# Substitutions in a minibinder against a Fusobacterium HEPN family nuclease

Target nuclease sequence: MSIYAGTFDKEFLTRTQKILAEYTGEFKFTLLMNCTLSLICLPIENLKENNTEIIDRVYEKLEELDIEINLIKDKSKALETNYLKLRALRNGIAHLNITPINSDNKLESITIIGETESHNKKYKFTYSEDKLEKFCQELLNIYLDYSKSKINQ

Starting minibinder sequence (65 residues): SEELDEDLELLFVDLFIFLAEFYYKNYGVSLEEAIERAREYYEKSYPGDEIVQRAIKEAEEELRQ

Structure prediction before any mutation:
Amino acid sequence: MSIYAGTFDKEFLTRTQKILAEYTGEFKFTLLMNCTLSLICLPIENLKENNTEIIDRVYEKLEELDIEINLIKDKSKALETNYLKLRALRNGIAHLNITPINSDNKLESITIIGETESHNKKYKFTYSEDKLEKFCQELLNIYLDYSKSKINQ
Amino acid sequence: SEELDEDLELLFVDLFIFLAEFYYKNYGVSLEEAIERAREYYEKSYPGDEIVQRAIKEAEEELRQ
């Protein structure tokens, strides 16, 4: 399977939904991170003609889930966009720039630090496992809906 | 279950291939370097997981074809 070839892979999306519902292994959080990375890349890399609308829908889910996003470095003063923030999140995950936050000897949340490719902006994203799982599920739903309209064309 | 294990292996194959292609396209490295970076990522992320290790070998074979 290659999502960079502009080919939608419905089997990937449905398999991901099934596994996230059924997975009981010890690496649930890491699996969620890897799935999130793949799902964020779709609108950035493969849906360019429609990526503004999809980018905004994806970013909207971060806001609906009240996921904490902090701009921690800004050297350019360029306008912040939903696109740049999602690229930063993707980059942070892909580089494993991830820090756990523990409370009472339990993982409470993680922090992902991601930087734009220009190195002018750096963002800190803070997720609980519950919010990351919901975010993944919402992204899967968005892309399954979108793929129905694109594939049938 | 055995069915879930098969689905997991297929998912990890897809996720590994995606990550290797991401490195290849976005960092301009050779395919072999992209595979190596993806392997390091997954070995760090899933230490000792036999399903993941099988999936990595399968994905690497597919990428090298």

The site is mostly helical. It includes nonpolar target residues such as F12, I19, L31 and A94, polar N34, S38 and H95, and basic R15, K18 and R90. The binder lays helix 1 across it, while helix 2 and an adjacent loop reach target F27, T30 and L96.

All structures and binding effects here are computed, not measured. Each mutant is built on and compared with the baseline, the best design so far.

## D14->Y and F18->S

In binder helix 1, D14 forms a salt bridge with target R15 and touches M1 and F12, while F18 rests on target I3, S38 and C41. The paired substitution is predicted to destabilize binding. No reliable pose emerges. Losing either the charge pair or the nonpolar ring could be responsible.

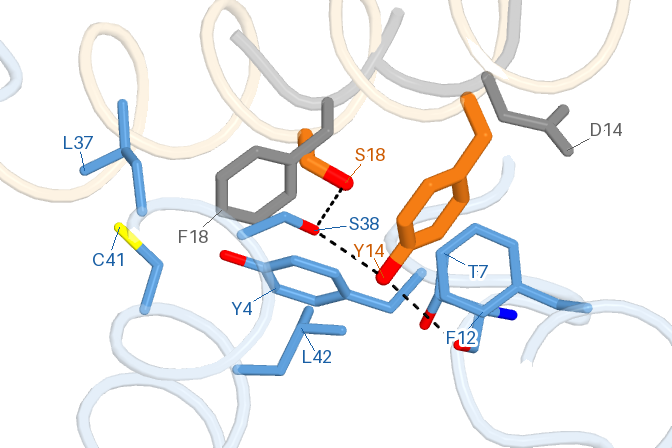
D14->Y and F18->S near target F12, S38 and C41, with old side chains gray, new ones orange and target residues blue. In every panel, a dashed line is a polar contact in that particular model; the text counts only contacts that most of the models share.

## E21->Y and Y42->S

E21, in helix 1, hydrogen-bonds to target S2 and contacts Y4, while Y42, in helix 2, grazes target N34. The modelled interaction suffers, and the mutant cannot be placed with confidence. Tyrosine may fit poorly at the target's N-terminus, or serine may weaken the binder's own packing.

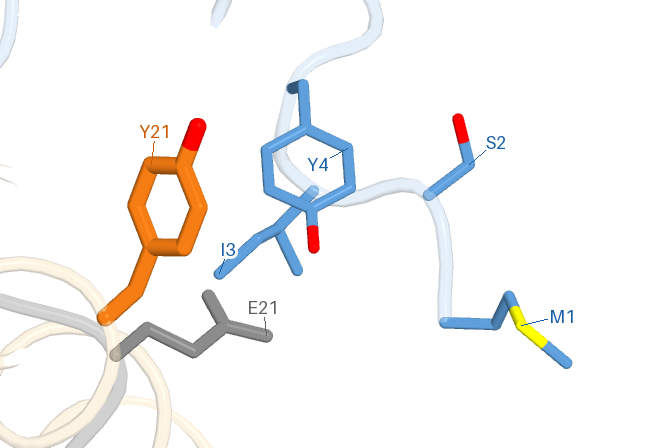
E21->Y beside target S2, I3 and Y4.

## F18->A and Y23->F

F18 covers target I3, S38 and C41, and the hydroxyl of Y23, also in helix 1, bonds to the target A94 backbone. With both substitutions, the binder is predicted to bind far less tightly. Its pose is uncertain. Alanine probably leaves a gap and phenylalanine cannot make the hydrogen bond, but the two costs are inseparable.

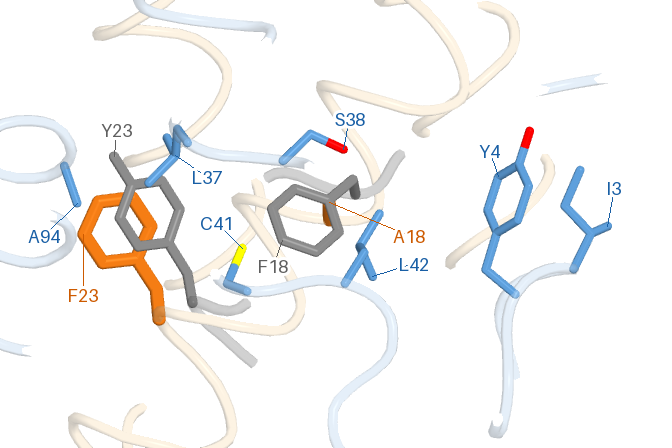
F18->A and Y23->F near target S38, C41 and A94.

## D7->R

D7, in helix 1, forms a salt bridge with target K18 and lies against I19. Put simply, arginine here is expected to make the binder stick much less tightly. No dependable pose remains. Charge reversal probably turns attraction to target K18 into repulsion.

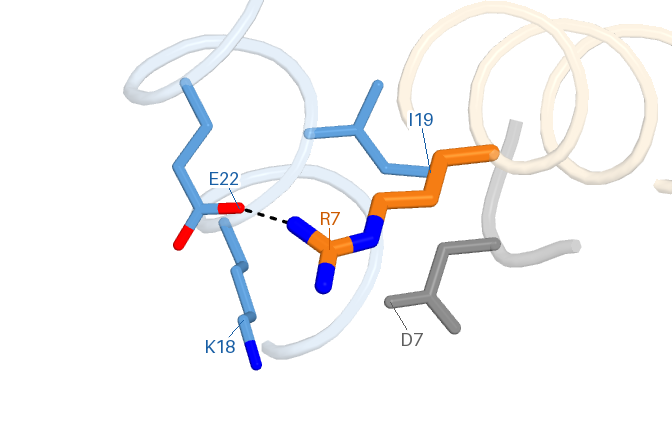
D7->R facing target K18, I19 and E22.

## D7->R and F18->L

This mutant alters both the partner of target K18 and the ring on target I3, S38 and C41. It is predicted to underperform the baseline by a wide margin, again without a trustworthy pose. Since D7->R alone is so costly, little can be inferred about leucine at position 18.

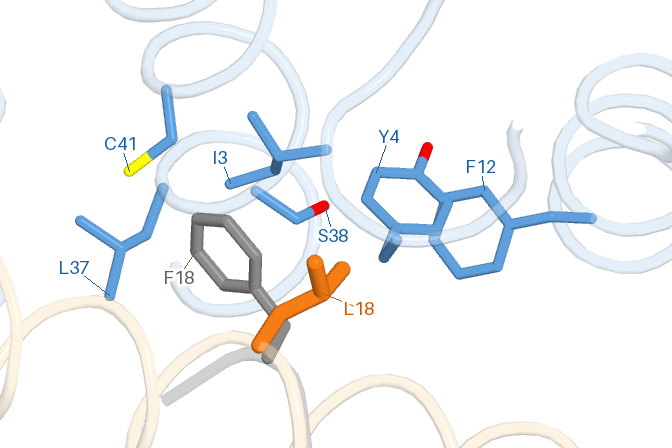
F18->L near target I3, S38 and C41.

## D14->W and L15->M

D14 pairs with target R15, and its neighbor L15 sits against target F12, N34 and C35. The mutant loses predicted affinity, and its placement is unresolved. Tryptophan replaces a charge with bulk, while the more flexible methionine may fill the leucine's space less well.

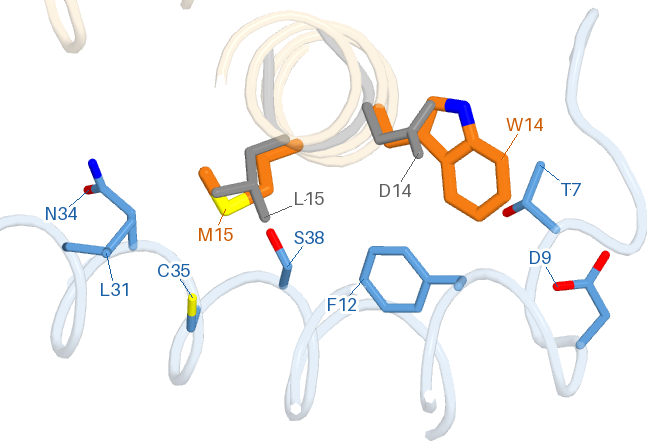
D14->W and L15->M near target F12, N34 and C35.

## F12->L and Y41->L

Binder F12, in helix 1, contacts target L31. Y41, in helix 2, hydrogen-bonds to target N34 and the I93 backbone and lies on A94 and L96. The computed verdict is strongly destabilizing, with no convincing pose. Y41->L is the likelier cause, since it removes both a broad ring and a hydroxyl, though it is not tested alone.

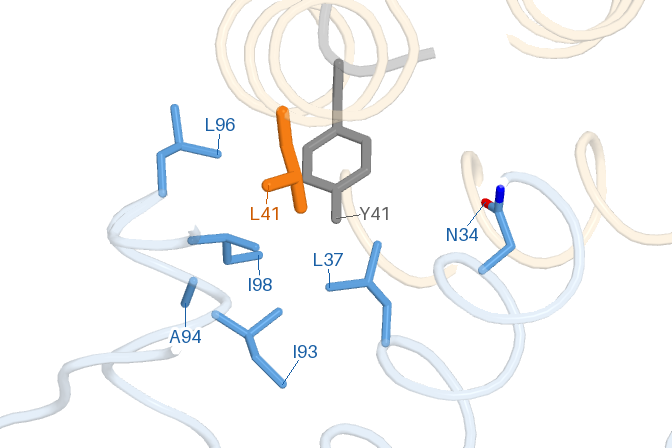
Y41->L near target N34, I93, A94 and L96.

## F18->I

The F18 ring lies on target I3, S38 and C41. With isoleucine there, the modelled interaction benefits, and this mutant becomes the baseline. I18 contacts target F12, S38 and L42. The gain comes despite lost contacts from binder D14, Y41 and K44 to target M1, N34 and L96, respectively. A compact, branched nonpolar side chain probably fits this recess better than a flat ring.

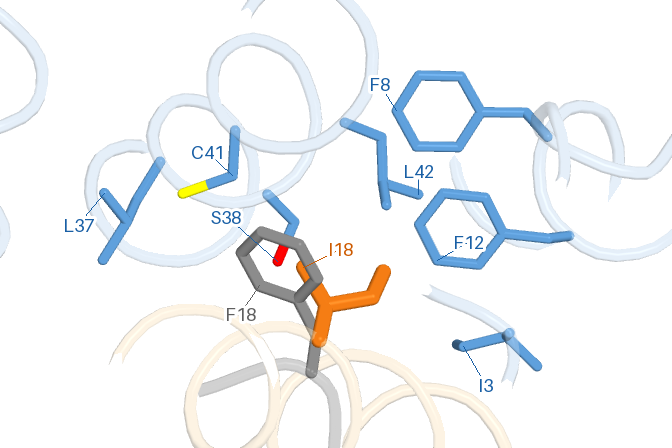
F18->I among target F12, S38, C41 and L42.

## I17->M and E21->Y

In helix 1, I17 touches target I3, while E21 hydrogen-bonds to target S2 and the backbone of I3 and Y4. With these substitutions, the binder is predicted to bind less tightly. M17 meets target M1 and Y21 meets L42, but the hydrogen bonds vanish. The new packing may not repay that loss.

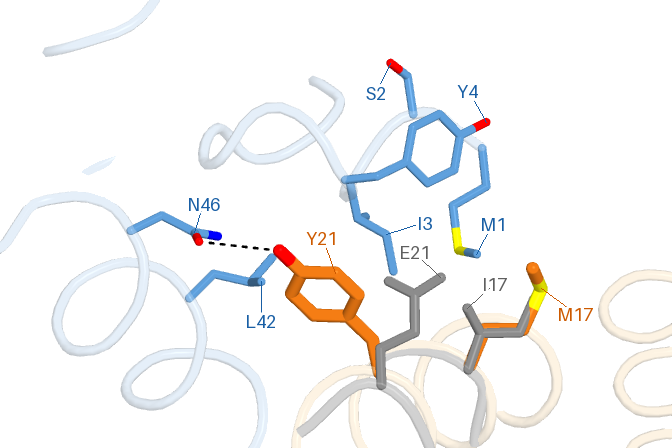
I17->M and E21->Y near target M1, S2, I3, Y4 and L42.

## E3->D and L8->I

Early in helix 1, E3 forms a salt bridge with target K18, and L8 contacts target I19. Together, these conservative substitutions are expected to loosen binding. I8 touches target I19 and Y23, but D3 has no stable partner, and binder I18 leaves target L42. Aspartate may be too short to reach the lysine, and isoleucine is generally less favorable in a helix than leucine.

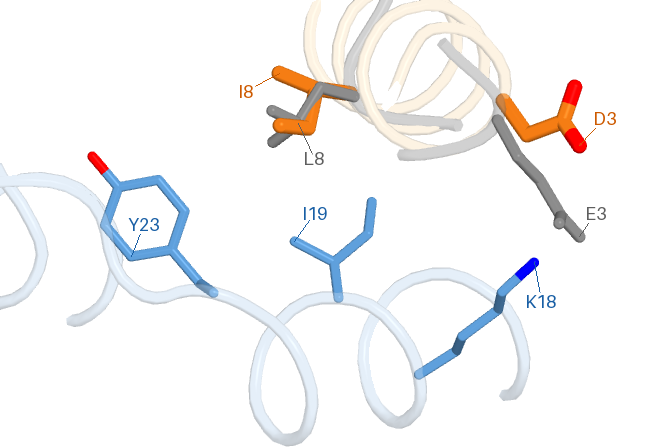
E3->D and L8->I near target K18, I19 and Y23.

## L8->W and L11->Q

Both helix 1 leucines lie on target I19, and L11 also meets target F12. The mutant is predicted to fall far short of the baseline, and no credible pose is found. Tryptophan may crowd this nonpolar patch, while glutamine would bury a polar amide in it.

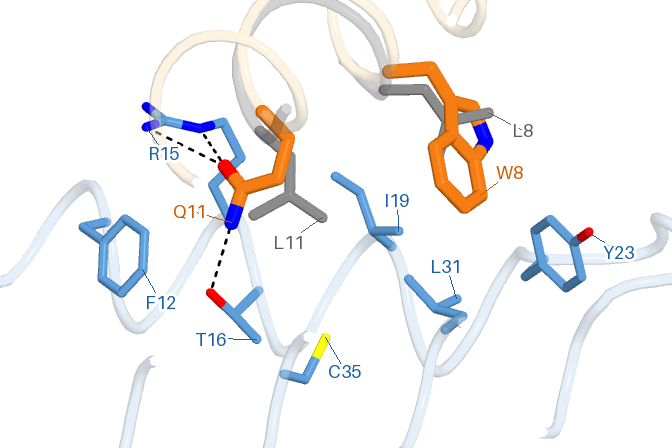
L8->W and L11->Q near target F12, I19 and Y23.

## D14->Y and E21->D

D14 touches target F12 and pairs with R15, while E21 bonds to target S2, I3 and Y4. The mutant loses much of its predicted affinity. Y14 lies on target Y4 and F12, and binder K44 regains target L96, but D21 only brushes target M1 and S2. The loss of both the salt bridge and the hydrogen bonds plausibly outweighs the added packing.

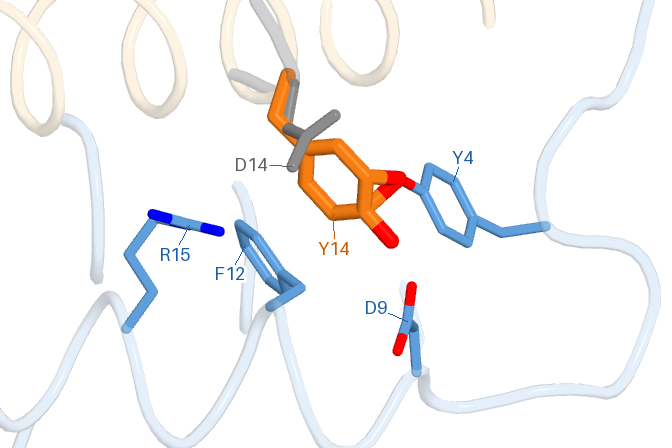
D14->Y near target Y4, F12 and R15.

## I18->N and Y46->W

I18 contacts target F12, S38 and L42. Y46, in the loop, rests on target F27, T30 and N34 and hydrogen-bonds to N34 and the L31 backbone. The pair is computed to be severely destabilizing. N18 bonds to target S38 and touches Y4, but gives up F12 and L42. W46 lies on target F27, T30 and L31 without hydrogen bonds, and binder F12 loses target L31. Each new side chain may be mismatched, one too polar and the other lacking a hydroxyl.

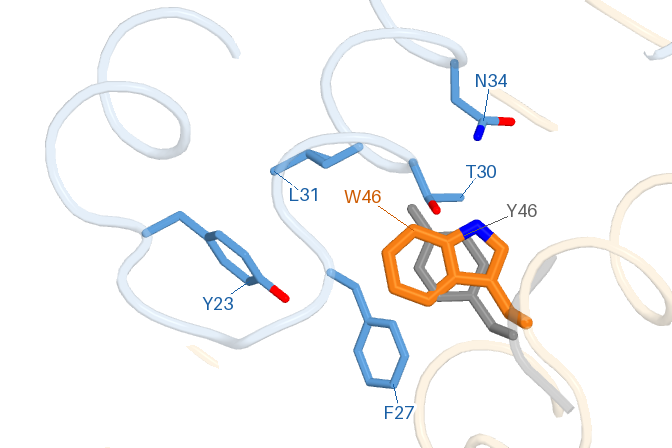
Y46->W near target F27, T30, L31 and N34.

## K25->V and Y27->D

Late in helix 1, K25 has no persistent target contact, while Y27 touches and hydrogen-bonds to target H95. The predicted interaction benefits, and both substitutions enter the baseline. D27 keeps the hydrogen bond, and V25 grazes target Y4. Binder I18 trades target L42 for C41, binder F22 trades target C41 for H95, and binder L19 gains target A94. The smaller side chains may let the helix settle differently, though neither can be credited alone.

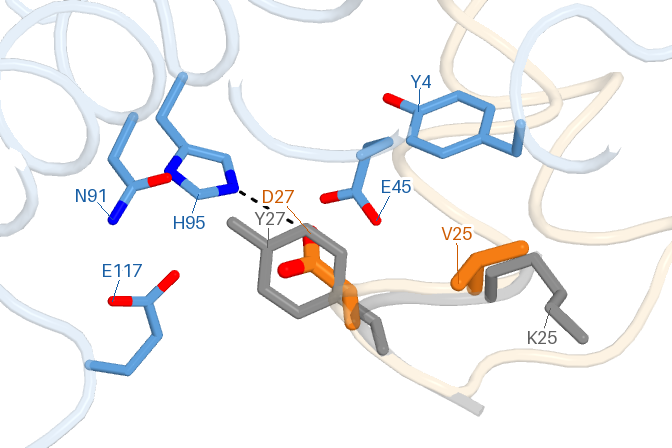
K25->V and Y27->D near target Y4, N91 and H95.

## F12->T

Binder F12 leans on target L31. With threonine there, the binder is predicted to bind far less tightly. T12 makes no lasting contact, binder L8 loses target I19 and Y23, and binder I18 loses target I3. New contacts from binder F22 to target C41 and binder Y41 to target N34 do not compensate. A small, polar, beta-branched residue probably supports the helix and its nonpolar face poorly.

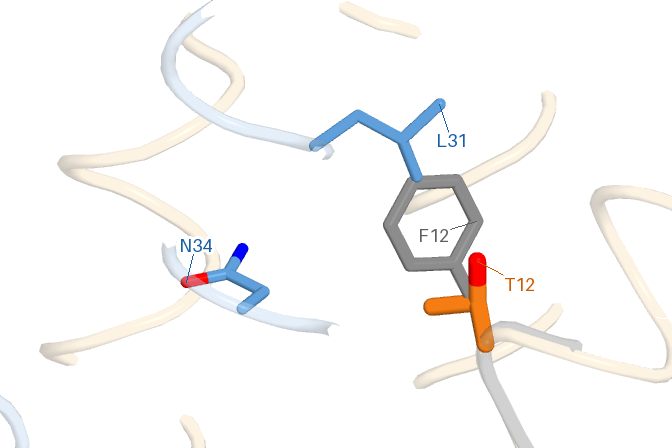
F12->T near target L31 and N34.

## F22->Q and Y41->F

F22, in helix 1, spans target Y4, R90, A94 and H95. Y41 bonds to the target I93 backbone and covers A94 and L96. The two substitutions are expected to weaken binding greatly. Q22 touches target C41 and bonds to R90, but abandons the ring's other partners. F41 adds target L37 but loses its hydrogen bond. Binder I18 also loses target I3, and binder N26 its bond to target R90. Reduced aromatic coverage and the missing hydroxyl may both contribute.

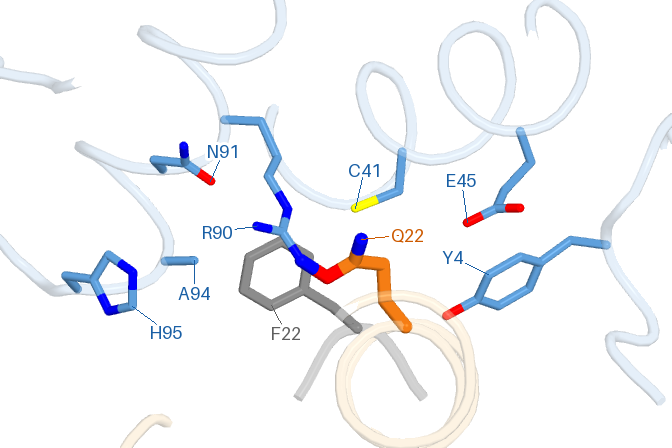
F22->Q near target C41, R90, A94 and H95.

## Y46->F

Y46 lies on target F27, T30 and N34 and bonds to N34 and the L31 backbone. With phenylalanine in place, the binder is predicted to underperform the baseline. The ring retains target F27 and T30, and binder D7 gains a contact with target R15, but both hydrogen bonds disappear. Since only the hydroxyl is removed, it probably helps anchor the loop.

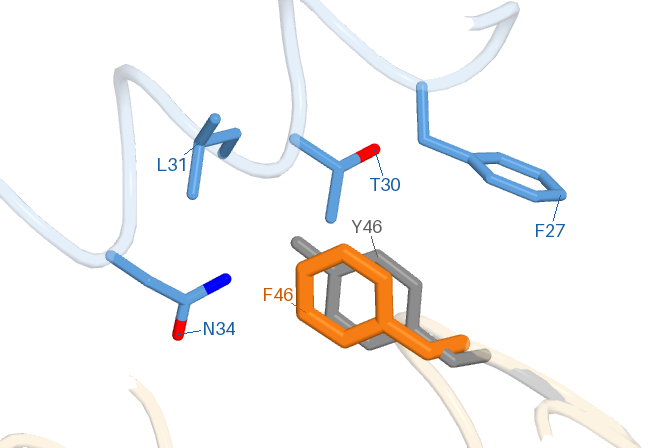
Y46->F near target F27, T30, L31 and N34.

## L4->M and F12->L

L4, in helix 1, only skims target I19 and E22, while binder F12 contacts target L31. The mutant gains predicted affinity and becomes the baseline. M4 rests on target I19, E22 and Y23, whereas L12 hardly meets target L31. Binder L11 gains target T16, and binder Y42 and the S45 backbone bond to target N34 and T30, respectively. Binder L19 leaves target A94, and binder Y41 and Y46 lose their bonds to the target backbone. The gain may reflect an overall reseating, with leucine keeping position 12 nonpolar and helix-friendly where threonine does not.

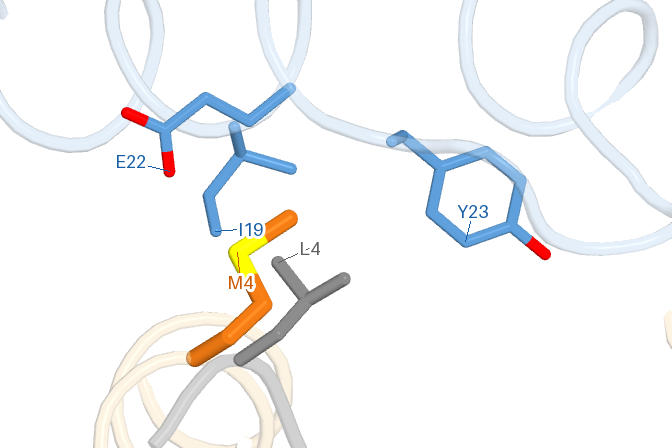
L4->M against target I19, E22 and Y23.

## M4->L and Y42->F

M4 contacts target I19, E22 and Y23, and Y42 hydrogen-bonds to target N34. The computed effect is roughly neutral, so the baseline stays. L4 keeps target I19 and E22, and F42 packs against target N34. Unless the effects cancel, neither the methionine nor this hydroxyl appears essential.

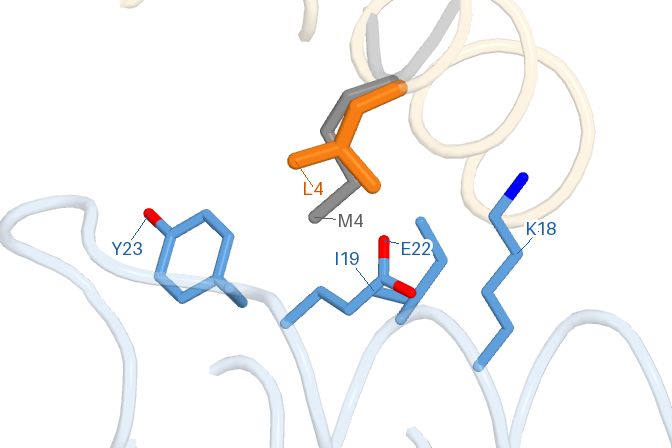
M4->L near target I19, E22 and Y23.

## The final design and the target's preferences

The best design carries L4->M, F12->L, F18->I, K25->V and Y27->D. It is predicted to bind far better than the start, with a confidently modelled interface.

Final sequence: SEEMDEDLELLLVDLFIILAEFYYVNDGVSLEEAIERAREYYEKSYPGDEIVQRAIKEAEEELRQ

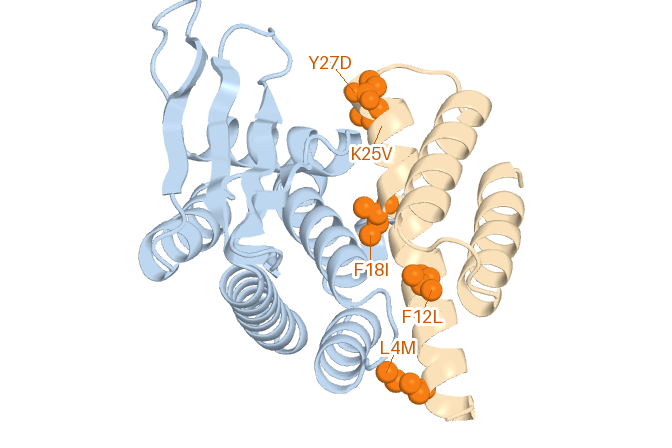
The final complex, with the target pale blue, the binder pale orange and side chains that differ from the start as orange spheres.

The predictions favor a nonpolar face along binder helix 1. Methionine or leucine at 4 and leucines at 8, 11 and 15 cover the stretch from target Y23 and I19 to F12 and C35. Position 18 favors isoleucine against target F12, S38 and C41, and position 12 accepts leucine or phenylalanine. Binder F22 and Y41 cover the area around target A94, although evidence for them comes only from paired substitutions.

Polar anchors surround this face. The best-supported are binder D7, opposite target K18, and the hydroxyl of binder Y46, bonded to target N34. Binder Y23 bonds to the target A94 backbone, and binder D27 to target H95. Keeping binder D14 and E21 is also prudent, since every double mutant altering them is predicted to be weaker.

The predictions disfavor arginine at binder position 7, threonine at 12 and loss of the hydroxyl at 46. Less directly, they argue against polar side chains at 11, 18 and 22, and against tryptophan at 8, 14 and 46.